The target is a xylose isomerase-like TIM barrel domain-containing protein from Actinomycetes.

Target sequence: MRLLRRHATPEAVRTRPITLAPLTVLELGPPELVACAAEAGYDGVGLRLIRATEQEPVRPTLGQTPTIRETRRRLDATGLFVLDVEVLRLRPDTRVREEFGAVLETAAYLGAGQALVTGNDPDHSRLADNLAELAEFAAQFGVRANLEPMPWTDVRDLAEATSILRACHAGSVGVLVDALHYDRTATTPDDLQALPADWINYVQICDGLSPRPTSVDELRFQGRNARLLPGEGCIDLVDMLQALPGVPVSIEAPVQWRAPAGVRARAALRAARQVVGRADADRVTLSA

Starting minibinder sequence: GNIDWSDYTPDQLFDMLKYRRDELPIDDLGIIVSYLSSIEDPTDDQIDLLVDTRRFVIKWRRRQ

Predicted complex (target, then binder):
Amino acid sequence: MRLLRRHATPEAVRTRPITLAPLTVLELGPPELVACAAEAGYDGVGLRLIRATEQEPVRPTLGQTPTIRETRRRLDATGLFVLDVEVLRLRPDTRVREEFGAVLETAAYLGAGQALVTGNDPDHSRLADNLAELAEFAAQFGVRANLEPMPWTDVRDLAEATSILRACHAGSVGVLVDALHYDRTATTPDDLQALPADWINYVQICDGLSPRPTSVDELRFQGRNARLLPGEGCIDLVDMLQALPGVPVSIEAPVQWRAPAGVRARAALRAARQVVGRADADRVTLSA
Amino acid sequence: GNIDWSDYTPDQLFDMLKYRRDELPIDDLGIIVSYLSSIEDPTDDQIDLLVDTRRFVIKWRRRQ
């Protein structure tokens, strides 16, 4: 009988999914994003069902609208999966069940396993309570809530996100690590490895230049508009990914490159494969 | 330069990026990448060349 682990298994090299985050090609609505990702060769997508800013178009993405039905049809035809839905914002006045029922029903219809949650509440005790309620509610739809620290929000870094998760007292919450925010807050691979493994369900990658910005306005501008493709900057992506073995990768790299969405999506995937391939090759060697 | 790169075919511009990159001013490389970025249905090799040129320009400007 042949043991399946005799060589660096295709599983170790091919099982870490690489997905396309909506911010990378934000001009595309959900059906077009699915088609773009499929044509480029991604394993899946993230879908922005709730806009992050008022400057983004309002799209008919809550419920089984014609747009969402077409999105489902293209997912079925292409075999792509939905990694996450975004953006679920927790504020001081948030009413979890009232605000997130429609997006969670839509996430279930699309087969999404994760939700991207942001913390916009300076009262971290109230934020933990709302996150716990959201996690419990989302679980009814098969969705896990993941809090994303960002330096310009009320949850500024991994340490604050970790403190909130510990106070949450819910069994199905996670933290979403984004490579830009990780770098800009001087997070280390050791910080990631100190977390319970089941808190990190996926990771977002991109790149950025040194030195790190010091103003909130520049941090926000870069994060929303002016990232680099994986490998184009100074972020230690291989080290980060080696601290997160097997964790699915979402490419969130809005670049100031005036190329069509399809060209940017293909370039981003090819760049990410080089970085992920390096991280996973070393992991496979070490674990053999 | 003063070269109007829009007078060249995409094939000629990709050849410039592939074989003559180190001979071109950095600003001209940026202009060439901009023109080539809107071509219909580039090959994987053409995508890689655009990305490699982007990395070259980014690295060069960092050193300045």

All structures and effects on binding described here are computed predictions, not laboratory measurements.

Trial 1 makes V51L and R54M in the binder's third helix, and the modelled interaction gets much weaker. Leu51 rests against target Ala267, as valine does. Met54 keeps the contact with target Trp257 but cannot form arginine's salt bridge to target Glu232, and binder Leu50 loses touch with Trp257. A nonpolar side chain beside the glutamate may be costly, though the larger Leu51 could also contribute. The starting design is kept.

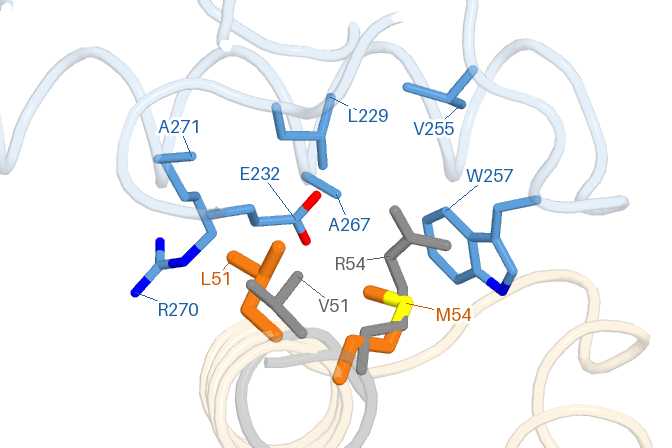
V51L and R54M near target Glu232, Trp257 and Ala267, with old side chains in gray, new ones in orange and target residues in blue. In every panel, a dashed line is a polar contact in that particular model; the discussion ignores those that don't recur across predictions.

Trial 2, R62Q, is predicted to improve binding. Near the end of the third helix, Arg62 lies against target Cys234, whereas Gln62 meets target Leu209 in another loop. The shorter, neutral side chain may fit this edge of the site more comfortably. This variant becomes the best design so far.

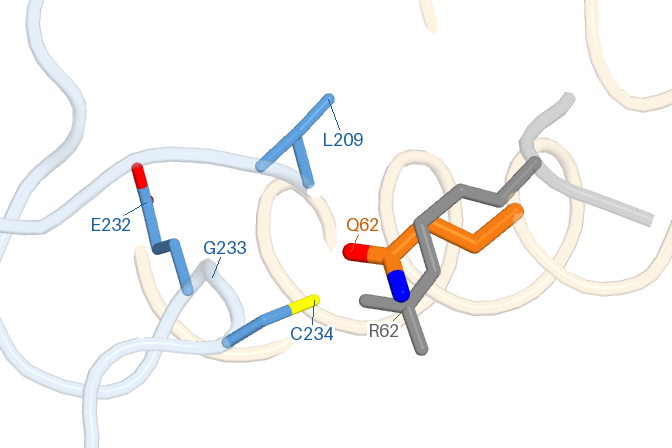
R62Q beside target Leu209 and Cys234.

Trial 3 combines S34N, L50Y and I58D and scores far below the best design so far. The model cannot place this binder reliably, so only the old contacts offer clues. Ser34 has no regular partner, Leu50 touches target Trp257, and Ile58 lies against target Leu228 and Glu232. Aspartate at 58 would put negative charge near that glutamate, and tyrosine might crowd the tryptophan, but neither effect is isolated.

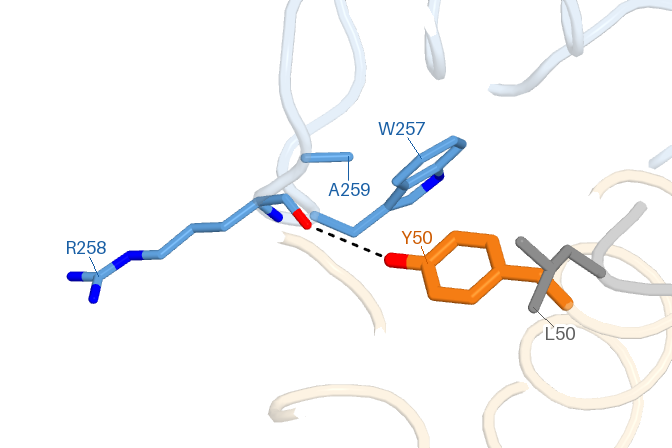
L50Y near target Trp257, Arg258 and Ala259.

Trial 4 pairs L50F with Q62R, which is expected to hurt binding badly. Phe50 still touches target Trp257, and Arg62 returns from target Leu209 to Cys234. Binder Ser37 trades its hydrogen bond to Trp257 for one between its backbone and that of target Ala259. Binder Glu40 reaches target Pro260, while binder Val51 leaves target Ala267. Undoing trial 2 probably explains part of the loss, and the bulky phenylalanine may add to it by displacing its neighbours.

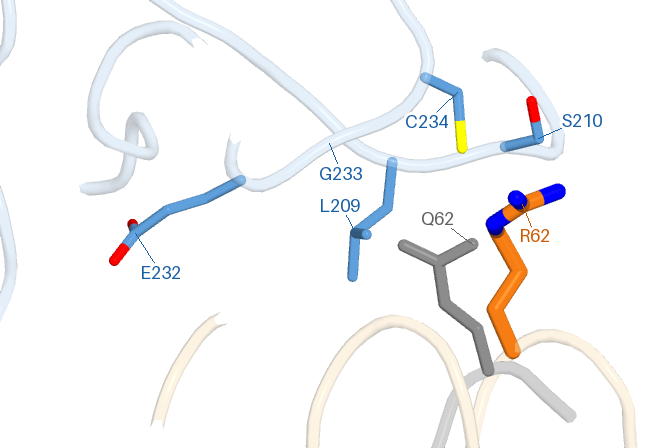
Q62R with target Leu209, Gly233 and Cys234.

With D44W and I47M, trial 5 is far less likely to bind, by the model. At the start of the third helix, Asp44 forms salt bridges with target Arg266 and Arg270. Tryptophan lies against both but offers no opposite charge. Met47 keeps isoleucine's contacts with target Val263, Arg266 and Ala267 but misses Arg270, and binder Leu50 parts from target Trp257. Lost charge pairing is a plausible cause, despite a new salt bridge from binder Asp41 to Arg266, although methionine may share the blame.

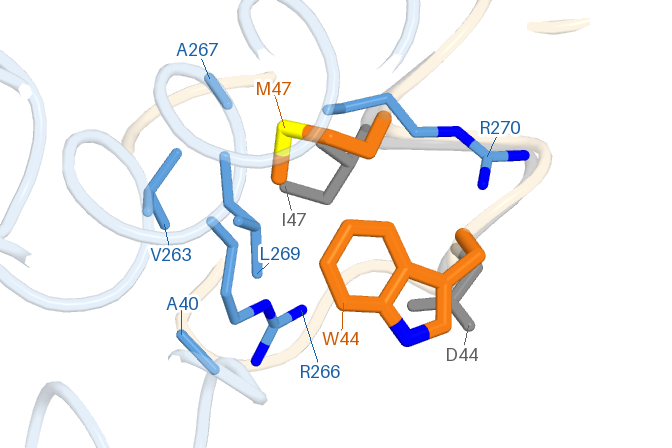
D44W and I47M opposite target Val263, Arg266, Ala267 and Arg270.

Trial 6 tests I58Y alone, and the change is predicted to impair binding. Ile58 touches target Leu228 and Glu232, while tyrosine retains only Leu228. Further along the interface, binder Asp48 stops packing against target Arg270, and binder Asp41 gains a salt bridge to target Arg266. The ring may be too large for this spot, shifting how the helix sits.

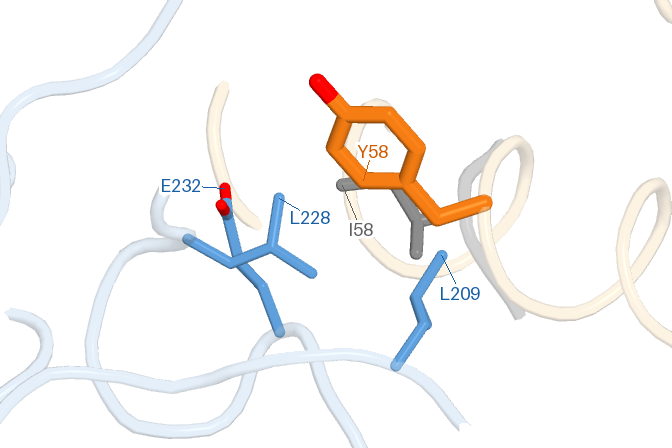
I58Y among target Leu209, Leu228 and Glu232.

Trial 7 introduces S37Y and P42H, and the modelled interaction gets stronger. In the second helix, Ser37 hydrogen-bonds to target Trp257 and touches Ala259. Tyrosine gives up that bond but spreads across target Trp257, Val263 and Ala267, a nonpolar patch well suited to a ring. In the following loop, His42 keeps proline's contact with target Val263 and its backbone hydrogen bond to Arg266.

Elsewhere, binder Glu40, Val51 and Asp52 gain contacts with target Pro260, Ala271 and Gln274, respectively, while binder Leu50 and Ile58 lose theirs with target Trp257 and Leu228. The contacts point toward the tyrosine, but this trial cannot separate the changes. Both are carried forward.

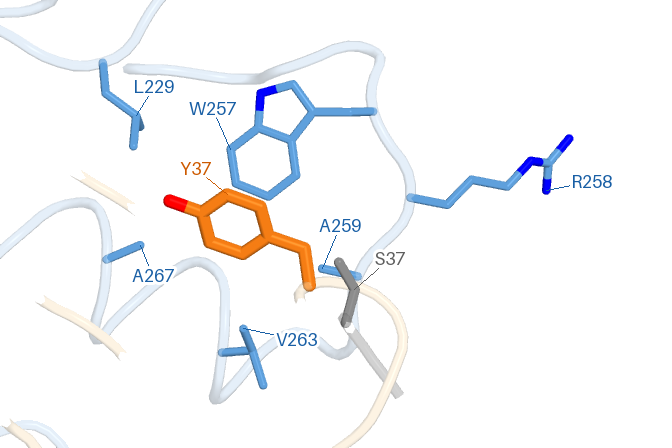
S37Y beside target Trp257, Ala259, Val263 and Ala267.

Trial 8, with D52H, R55H and K59N, scores far below the best design so far. Binder Asp52 and Arg55 both hydrogen-bond to target Gln274, and neither histidine does so, although His55 bonds to the backbone of target Gly231 and still touches Glu232. Asn59 loses lysine's hydrogen bond to the backbone of target Gly233, perhaps for lack of reach. Together, the changes appear to dismantle a useful polar network along the third helix.

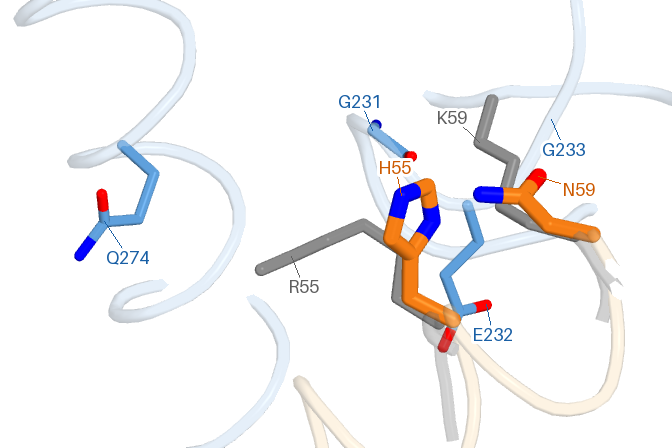
R55H and K59N near target Gly231, Glu232, Gly233 and Gln274.

Trial 9 brings W5V, S38T and I39L, which together are expected to help binding. Ser38, in the second helix, only grazes target Arg258, Ala259 and Pro260, while threonine, with its extra methyl group, settles against Arg258. Binder Tyr37 also gains contact with Ala259. In the binder's loops, position 5 has no lasting target partner, and position 39 only brushes target Pro260 and Val263, before and after. A closer fit to the target loop may explain the gain, but no single change can claim it. All three join the best design so far.

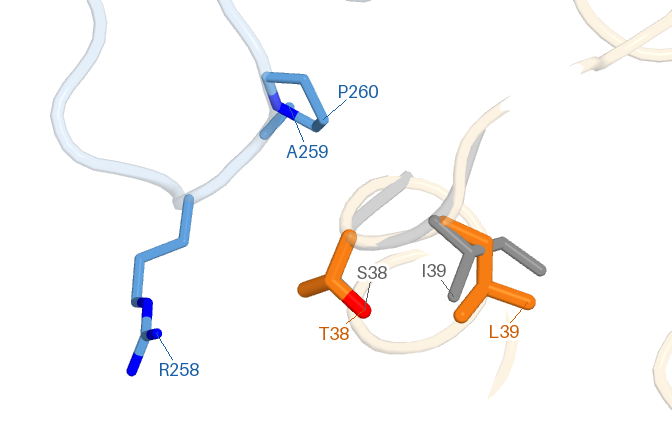
S38T and I39L along target Arg258, Ala259 and Pro260.

In trial 10, E40N leaves predicted binding about the same. Either side chain at this loop position rests against target Pro260, suggesting that the contact does not need a negative charge. Glu40 stays.

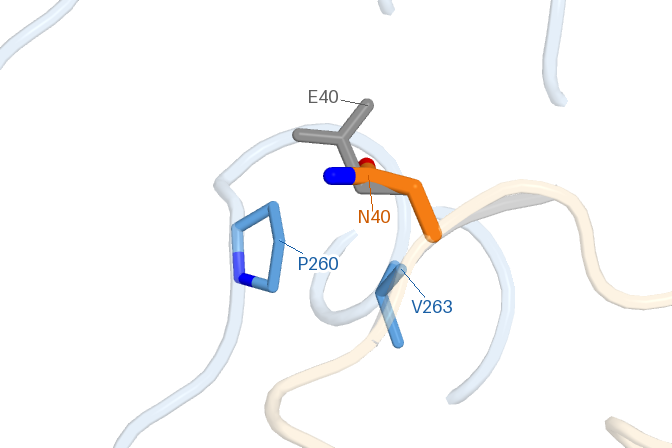
E40N near target Pro260 and Val263.

Trial 11, R54Q, scores about level with the best design so far. In that design, Arg54 touches target Glu232 and Trp257 without the salt bridge seen at the start. Glutamine keeps both contacts and hydrogen-bonds to Glu232, while binder Tyr37 loses target Ala259. A neutral polar side chain thus seems sufficient here, but the change is not adopted.

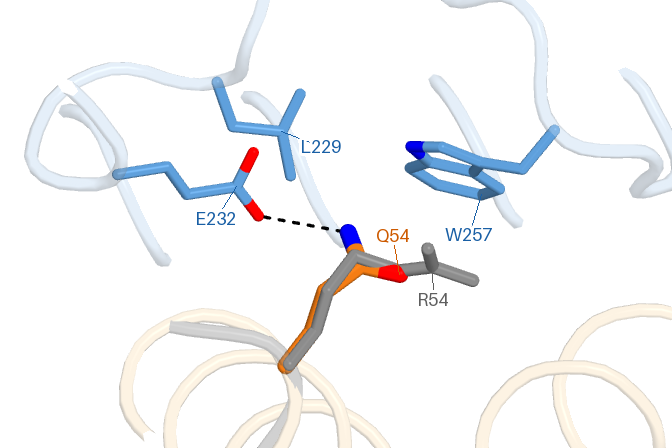
R54Q with target Leu229, Glu232 and Trp257.

Trial 12 makes H42V and R54H, and the modelled interaction holds steady. Val42 loses contact with target Val263 but keeps the backbone hydrogen bond to Arg266. His54 touches target Trp257 but no longer Glu232. Binder Tyr37 loses target Ala259 and Ala267, while binder Gln62 gains a hydrogen bond to the backbone of target Ser210. The contacts do not clearly explain why these losses cost so little. Neither change is kept.

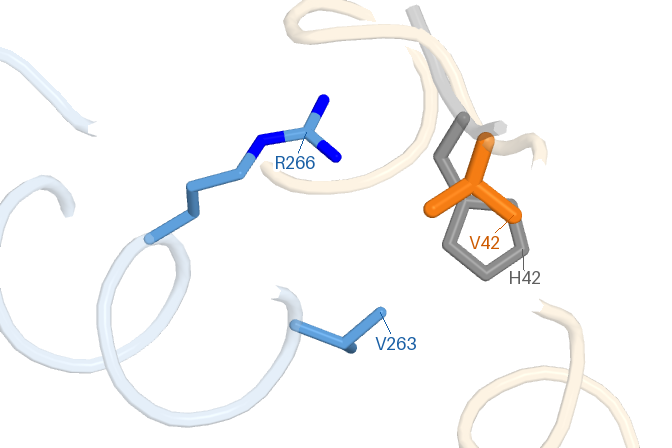
H42V beside target Val263 and Arg266.

Trial 13, carrying S34W and Q62F, is less likely to bind, by the model. Ser34 skims target Arg258, and tryptophan finds no consistent partner there. Phe62 meets target Leu209 as glutamine does, and binder Arg54 regains its salt bridge to target Glu232. The contacts leave the decline unexplained, though both rings add nonpolar bulk without reaching any new target residue.

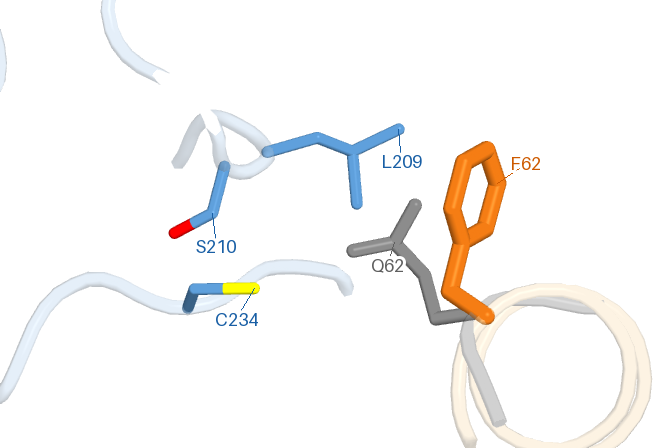
Q62F near target Leu209, Ser210 and Cys234.

Trial 14 combines H42P and R55Q, with little predicted effect on binding. Pro42 makes the same contacts as histidine. Gln55, like arginine, lies against target Gly231 and Glu232 and hydrogen-bonds to Gln274, so reach and hydrogen bonding may matter more there than charge. Binder Arg54 forms its salt bridge to Glu232, and binder Glu40 leaves target Pro260. The variant is set aside, but its tolerance of proline supports Tyr37 as the source of the gain in trial 7.

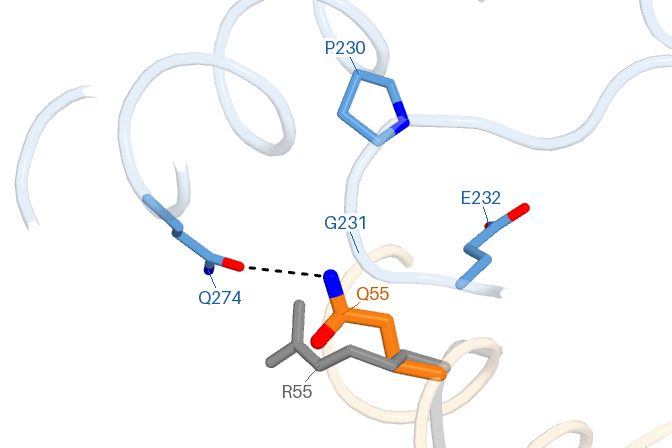
R55Q among target Gly231, Glu232 and Gln274.

With H42I, R54H and R63S, trial 15 is about as likely to bind as the best design so far, by the model. Ile42 preserves the contact with target Val263 and the backbone bond to Arg266, while position 63 engages the target in neither form. As in trial 12, His54 keeps only target Trp257, and binder Tyr37 loses target Ala259 and Ala267. These positions appear tolerant, and the changes are not carried forward.

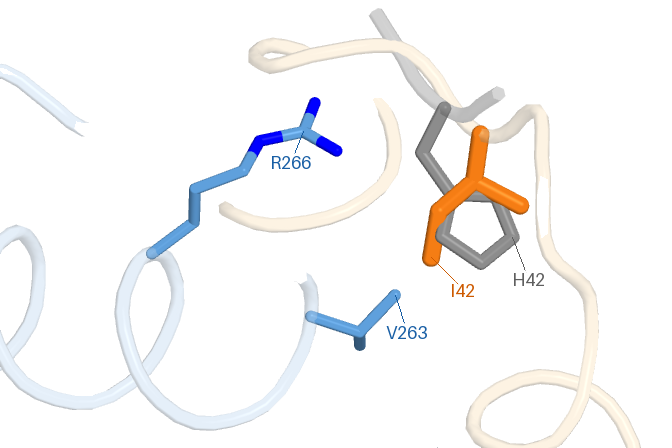
H42I next to target Val263 and Arg266.

Trial 16 applies R54I, I58K and Q62Y, a set predicted to impair binding severely. No dependable bound arrangement emerges, so the new contacts are unknown. Beforehand, binder Arg54 and Ile58 both touch target Glu232, Arg54 also meets target Trp257, and Gln62 meets target Leu209. A nonpolar residue at 54, the loss of Ile58 and a ring at 62 each echo an earlier setback, and any of them could contribute.

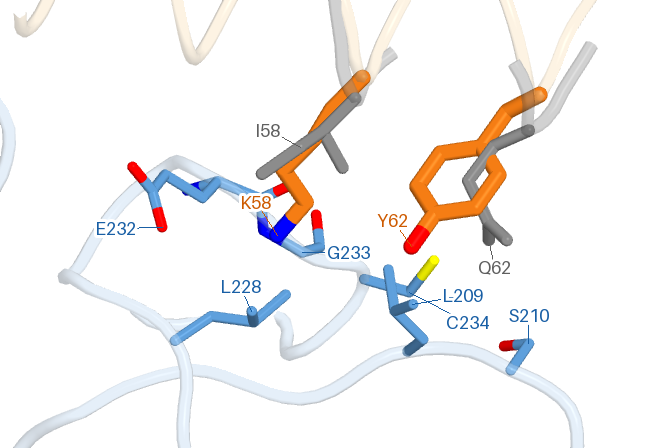
I58K and Q62Y, laid onto the earlier design's pose, near target Leu209, Leu228 and Glu232.

Trial 17, D52V, is expected neither to help nor to hurt. Valine cannot make aspartate's hydrogen bond to target Gln274 and only brushes that residue, while binder Arg54 regains its salt bridge to target Glu232. The hydrogen bond seems dispensable or readily offset, so its loss alone is unlikely to explain trial 8. Asp52 stays.

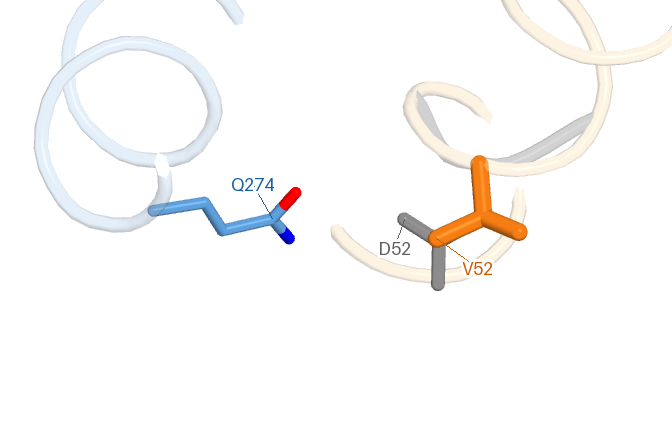
D52V beside target Gln274.

The best design overall comes from trial 9. It carries W5V, S37Y, S38T, I39L, P42H and R62Q, and scores far above the start, with a confidently predicted interface.

Final sequence: GNIDVSDYTPDQLFDMLKYRRDELPIDDLGIIVSYLYTLEDHTDDQIDLLVDTRRFVIKWRQRQ

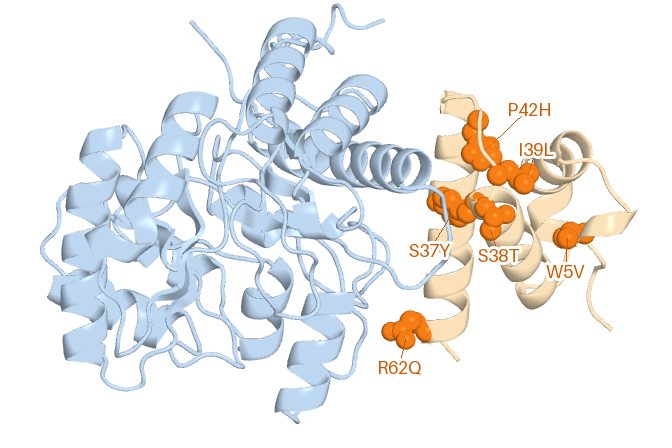
The final complex, with the target in pale blue, the binder in pale orange and side chains that differ from the start as orange spheres.

Against this target, the predictions favor a binder that covers the nonpolar patch of target Trp257, Ala259, Val263 and Ala267. Binder Tyr37 does this, with Thr38 against target Arg258 and the aliphatic Ile47 and Val51 against the target helix. Acidic side chains at binder positions 44 and 48 complement target Arg266 and Arg270. Toward the target loop around Glu232, the predictions favor a polar residue at 54, a long hydrogen-bonding one at 55, isoleucine at 58, and glutamine over arginine at 62, with Lys59 reaching the target backbone. Binder positions 40, 42 and 52 allow some variety.

The clearest single change to avoid is tyrosine at 58. Combined changes also argue, less directly, against charge at 58, aromatic rings at 34, 44, 50 or 62, nonpolar side chains at 54, and shortening both 55 and 59.